Biochemist: The target is the laccase domain-containing protein from Helicobacter bilis.

Target sequence: MSMVADCNPILVYAKSQNVFAVLHAGRLGVCSKILTHALMLFMRDYGVKTQDICIFIGASIRKCCYKIDKNLALKLIQEFGEKYVICENNSYKFDMIGLLCDEIESFDISLSQVEIYPNCSCCDESYFSYRKENVTGRFGLFANLCD

Starting minibinder: GYFLLVQFAGNGNFVVDIVEVEDDRLRFKSQKAFSLDPEELELEEEEEDPVLYAFPVDEELTEEELLELARELAREYRRSSSSPGSFLIIRDPN

The two are predicted to dock like this:
Amino acid sequence: MSMVADCNPILVYAKSQNVFAVLHAGRLGVCSKILTHALMLFMRDYGVKTQDICIFIGASIRKCCYKIDKNLALKLIQEFGEKYVICENNSYKFDMIGLLCDEIESFDISLSQVEIYPNCSCCDESYFSYRKENVTGRFGLFANLCD
Amino acid sequence: GYFLLVQFAGNGNFVVDIVEVEDDRLRFKSQKAFSLDPEELELEEEEEDPVLYAFPVDEELTEEELLELARELAREYRRSSSSPGSFLIIRDPN
Repeated sequence: MSMVADCNPILVYAKSQNVFAVLHAGRLGVCSKILTHALMLFMRDYGVKTQDICIFIGASIRKCCYKIDKNLALKLIQEFGEKYVICENNSYKFDMIGLLCDEIESFDISLSQVEIYPNCSCCDESYFSYRKENVTGRFGLFANLCD
Repeated sequence: GYFLLVQFAGNGNFVVDIVEVEDDRLRFKSQKAFSLDPEELELEEEEEDPVLYAFPVDEELTEEELLELARELAREYRRSSSSPGSFLIIRDPN
């Protein structure tokens, strides 16, 4: 396990209003729509039009590595549907990027306005080289949600 | 212009994503990784949660400038703590 648990670093920028936001969206933040809150703030409080929004999603654990237990998988399927839960060989994995992308498109923001760092942080050796390989699940994200 | 998206893990490890602003879009350009001496930084234990910063800059920073930015952020981390999942909006005045 790497130091980069289930957090997605997200940058939202609108040049037209010269405003940007930085989000650290873990699983609970993704599921509770923290990105939607940022987008609504841009549109409601800064008058940003959807075509003027651009988004960068940085390195995070991706669906190839992000295992979840069966109870969580069932809850996610019930809330968001089967699309984001991948069942392989009696294991379940969660596609946070897929959920984020569909969330973005629900605002009529084209994915051409989104840049996604392509590599899984769990698979990327550059993220492992600084932590002695024993840093797993360290972002105990349940206790670190921003409230 | 560029954004520097900086992640600091508290153990002296920094990852900086250099994100270019081009044609009103964000484009990933490159990533740099640094390891600062934990003894110099007086880190108490292994890192907890990473801290995320974003900086708009007009020009690419040199590696030396990025390293100095990393040192400055490490000093700020010691003076205060920040939680993962923090929501920050910075309006850049014209």

Structural biologist: All the structures and binding outcomes here are computed rather than measured.

Biochemist: Suppose we introduce F28H into the binder. What happens to binding?

Structural biologist: Predicted binding decreases. Phe28, on the binder's third strand, rests against target Phe56, Glu115 and Tyr117. Histidine keeps the backbone hydrogen bond to Glu115 but no longer packs against it, and binder Asp17 leaves Phe56. This aromatic patch probably prefers the less polar ring.

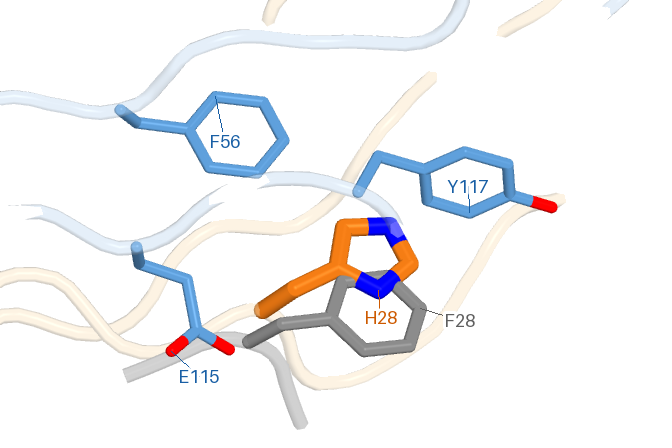
F28H beside target Phe56, Glu115 and Tyr117, with the old side chain gray, the new one orange and target residues blue. Dashes in these pictures mark polar contacts in a single prediction; the discussion ignores those that don't recur across predictions.

Biochemist: Would R91F bind more weakly than the working design, or more strongly?

Structural biologist: Probably neither; the predictions are roughly equal. Binder Arg91, on the fifth strand, only grazes target Asn18. Phenylalanine meets target Phe20 and Val22 and forms a backbone hydrogen bond with Phe20. The added contacts bring no clear benefit, so arginine stays.

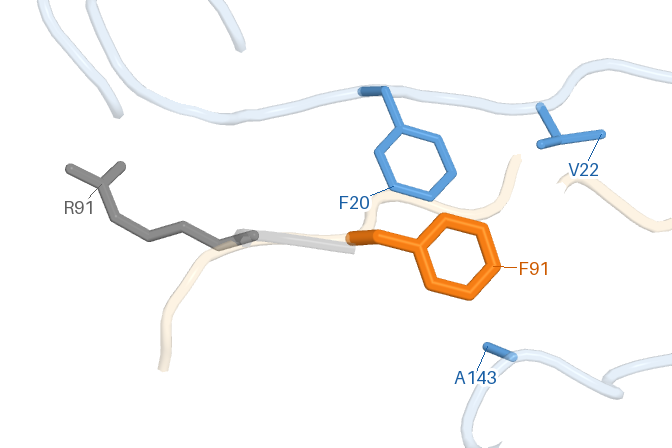
R91F near target Phe20 and Val22, with the old binder laid onto the new pose.

Biochemist: Does R25E compromise binding?

Structural biologist: Yes, it is predicted to. Arg25, on the binder's third strand, hydrogen-bonds to the backbone of target Ser112 and leans on Gln113. Glutamate, shorter and oppositely charged, loses both and just brushes target Cys54, which may explain the drop.

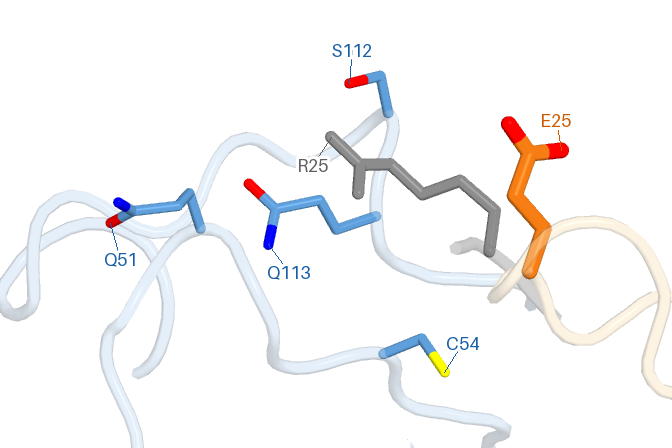
R25E among target Gln51, Cys54, Ser112 and Gln113.

Biochemist: What happens if we introduce R25L+P50Y?

Structural biologist: Predicted binding stays put. Binder Leu25 gives up the hydrogen bond but still touches target Gln113. In a binder loop, Pro50 sits against target His24 and Phe139, whereas tyrosine meets Val4. The arginine's hydrogen bond may be dispensable, though the two changes could offset each other.

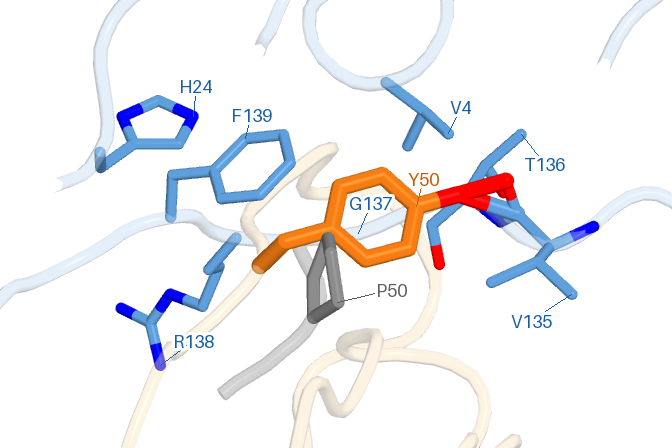
P50Y with target Val4, His24 and Phe139.

Biochemist: Would D17E+F34S be weaker or stronger?

Structural biologist: Weaker, the predictions suggest. Binder Asp17, on the second strand, touches target Phe56. The longer glutamate keeps that, reaches target Gly58 and hydrogen-bonds to the Ala59 backbone. Binder position 34, on the third strand, has no lasting target contact either way. Losing its ring might unsettle the binder's fold, but the contacts don't explain the decline.

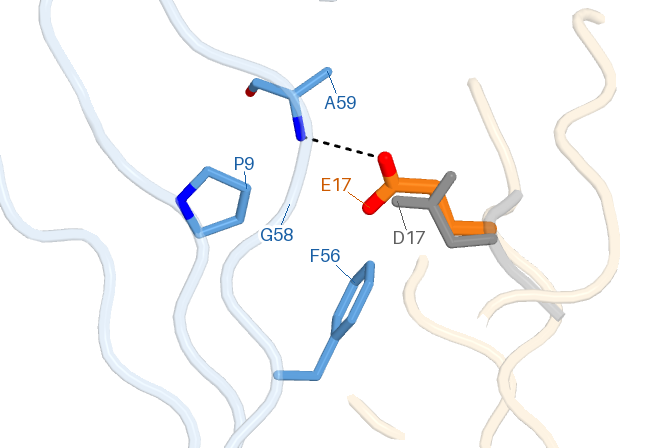
D17E beside target Phe56, Gly58 and Ala59.

Biochemist: Does S35T+P84R compromise binding?

Structural biologist: No, it is predicted to match the working design. Binder position 35, on the third strand, stays off the interface. Binder Pro84 skims target His24 from a loop, and arginine finds no stable partner there, so little seems to be at stake.

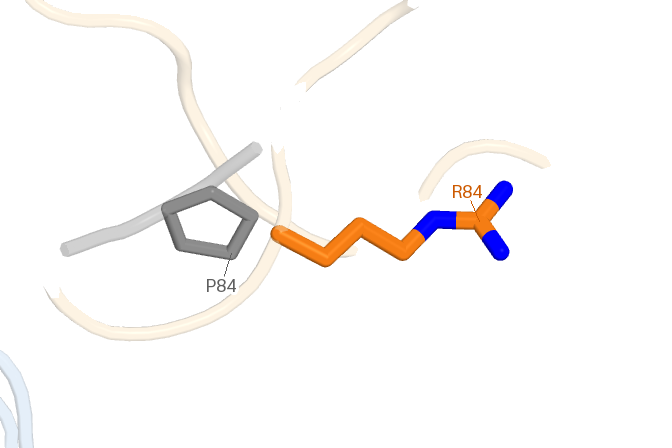
P84R with the old binder laid onto the new pose and no target residue close enough to draw.

Biochemist: What happens to binding with D92F?

Structural biologist: It holds steady in the predictions. Binder Asp92, on the fifth strand, hardly reaches target Asn18. Phenylalanine lies against Asn18 and target Phe20, and its backbone hydrogen-bonds to Asn18. Again, extra contacts give no advantage, and the starting sequence remains the working design.

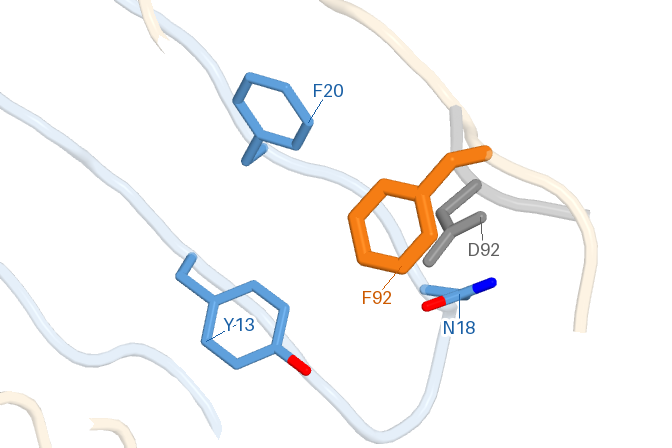
D92F near target Tyr13, Asn18 and Phe20.

Biochemist: Would the A9D variant bind more weakly or more strongly?

Structural biologist: Probably neither; computed binding is about equal. Binder Ala9 sits in a loop without a regular target partner, and aspartate only grazes target Met1. The charge seems tolerated in this pose.

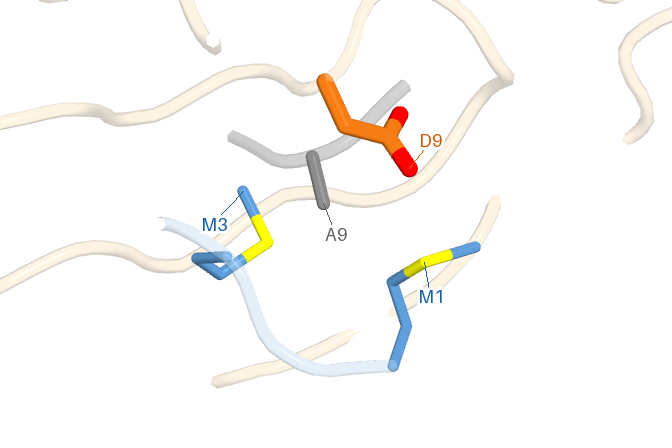
A9D near target Met1 and Met3.

Biochemist: Does S86D+P93I compromise binding?

Structural biologist: No, it's a predicted improvement, and both changes enter the working design. In loops flanking the binder's fifth strand, Ser86 and Pro93 only brush target His24 and Asn18, respectively. Asp86 now hydrogen-bonds to target His24 and the backbone of Gly26 and Gly29, and nestles against Ala25. Ile93 fits against target Tyr13, Asn18 and Phe20 and pairs with the Asn18 backbone. Between them, binder Ile90 gains contact with target Phe42.

A carboxylate suits a loop's backbone amides, while isoleucine offers a branched hydrophobic side chain and the backbone NH that proline lacks. Together they may secure both ends of the strand, though neither can be credited alone.

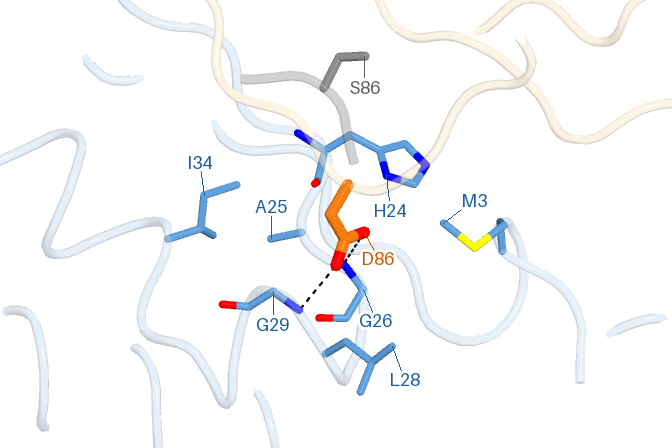
S86D beside target His24, Ala25, Gly26 and Gly29, with the old binder laid onto the new pose.

Biochemist: Suppose we add A33P. What happens?

Structural biologist: Predicted binding stays put, so alanine remains. Binder Ala33, on the third strand, lightly touches target Tyr130, Arg131 and Asn134. Proline loses those contacts, which probably contribute little, while binder Gln31 gains a hydrogen bond to target Tyr117.

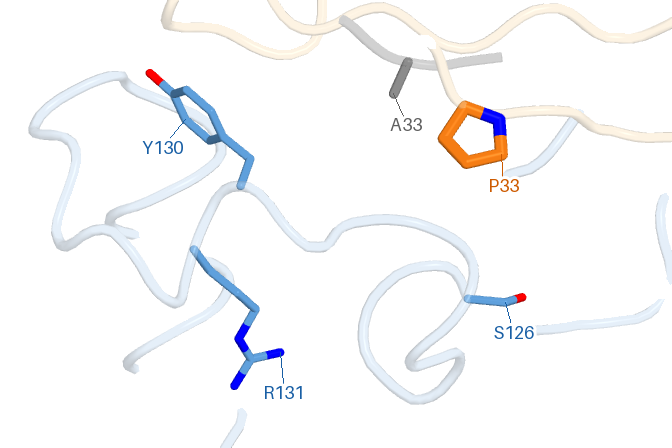
A33P near target Ser126, Tyr130 and Arg131.

Biochemist: Would A54M+R91Y be weaker or stronger?

Structural biologist: Weaker is the expectation. Binder Ala54, on the fourth strand, fits against target Phe20 and Val22. Methionine scarcely touches Phe20, and binder Leu52 loses target Pro9, Val22 and His24. Binder Arg91 by now has packing and a backbone bond with Phe20; tyrosine keeps both and adds Val22. Methionine's bulk may pry the fourth strand away, but this variant doesn't isolate it.

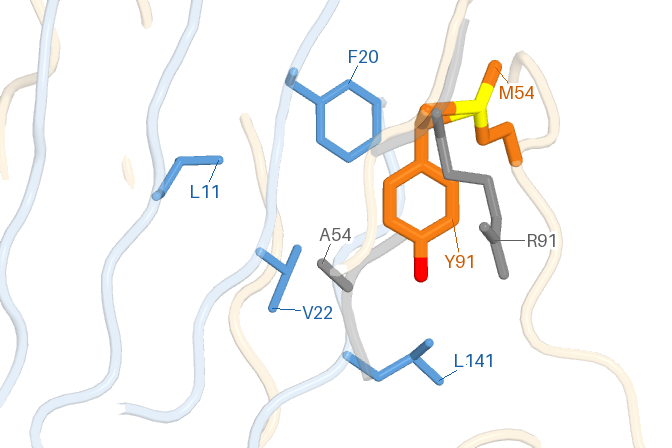
A54M+R91Y with target Leu11, Phe20, Val22 and Leu141.

Biochemist: Does F87Y compromise binding?

Structural biologist: No, predicted binding improves, and Tyr87 joins the working design. On the binder's fifth strand, both residues lie against target His24 and pair with its backbone. The pose shifts and binder Asp49 comes to touch His24, but the new hydroxyl shows no hydrogen bond to the target, so the reason is unclear.

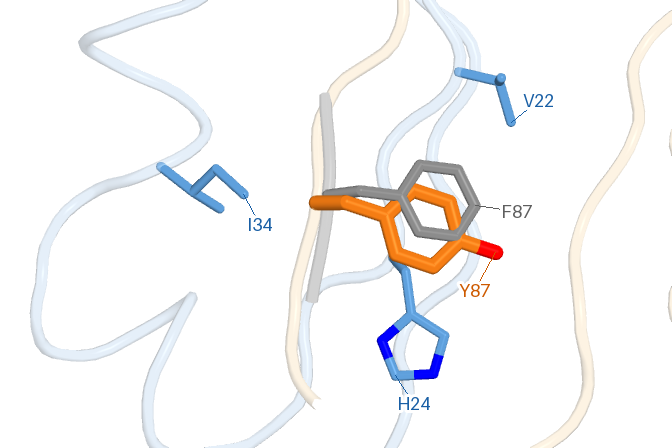
F87Y beside target Val22, His24 and Ile34.

Biochemist: What happens if we introduce D92R?

Structural biologist: Computed binding is about the same, so aspartate stays. Binder Asp92 skims target Asn18 and Val19, whereas the longer arginine reaches target Tyr46. Binder Asp49 loses target His24 at no net cost, which casts doubt on that contact's importance.

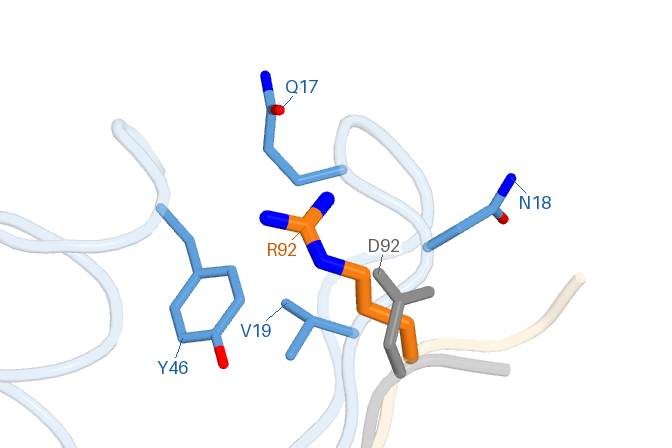
D92R near target Asn18, Val19 and Tyr46.

Biochemist: Would A9D+F14V bind more weakly or more strongly?

Structural biologist: More weakly, by the predictions. Binder Ala9 now rests on target Met3, which aspartate only grazes. Binder Phe14, on the second strand, has no lasting target contact, and valine merely brushes target Phe142. Binder Asp49 again leaves target His24. A9D alone is neutral in the starting design, so either its charge fits poorly in this pose or losing Phe14 disturbs the binder's own packing, or perhaps both.

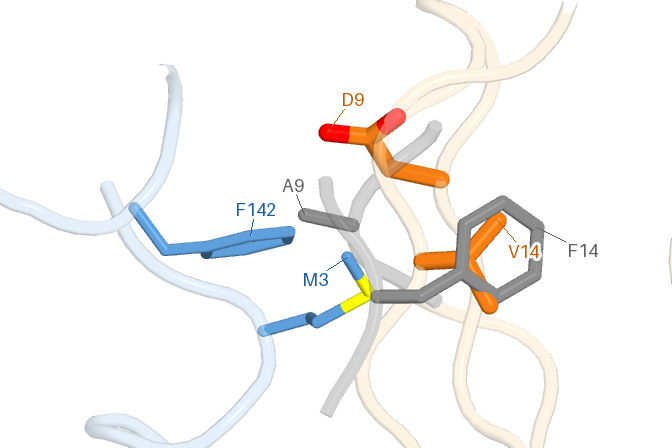
A9D+F14V with target Met3 and Phe142.

Biochemist: Does I90W compromise binding?

Structural biologist: Yes, predicted binding suffers. Ile90, on the binder's fifth strand, tucks against Leu41, Phe42 and Tyr46 on a helical face of the target. Tryptophan keeps Leu41 and Tyr46 but trades Phe42 for target Ala21. Its broad, rigid ring probably fits this spot less well.

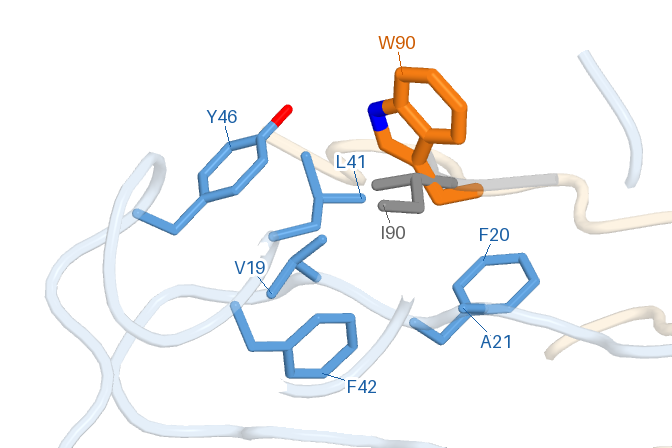
I90W among target Ala21, Leu41, Phe42 and Tyr46.

Biochemist: Which design comes out best overall?

Structural biologist: The one carrying S86D+F87Y+P93I. It is predicted to bind far better than the start, with a confidently modelled interface.

Final sequence: GYFLLVQFAGNGNFVVDIVEVEDDRLRFKSQKAFSLDPEELELEEEEEDPVLYAFPVDEELTEEELLELARELAREYRRSSSSPGDYLIIRDIN

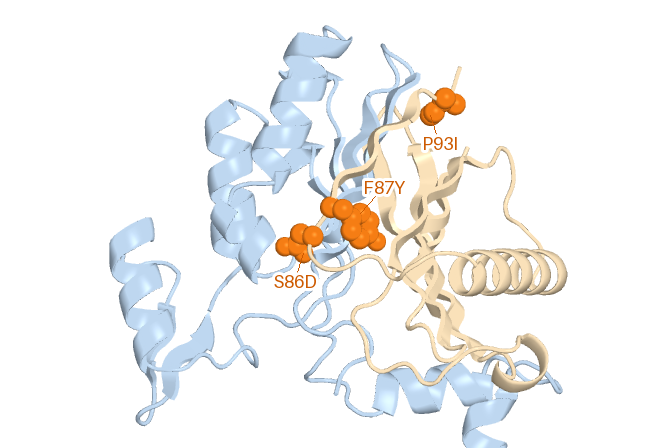
The final complex, with the target pale blue, the binder pale orange and the S86D+F87Y+P93I side chains as orange spheres.

Biochemist: So what does this target want from a binder?

Structural biologist: The predictions favor a binder whose backbone, at positions 87, 89, 91 and 93, pairs with target His24, Val22, Phe20 and Asn18. They favor tyrosine at 87 and the combination of a hydrogen-bond acceptor, Asp86, at one end of that stretch with hydrophobic Ile93 at the other. Aliphatic binder Leu88 and Ile90 face the target's helical residues.

Hydrophobic side chains carry much of the rest. Binder Phe3, Leu5, Leu26 and Phe28 cover the target sheet around Leu11, Tyr13, Phe56 and Tyr117, while binder Leu52 and the small Ala54 meet target Val22.

In the binder, the predictions argue against histidine at 28, glutamate at 25 and tryptophan at 90, and, less certainly, bulk at 54 or removing the rings at 14 and 34. Simply adding contacts at 91 or 92 brings no predicted gain.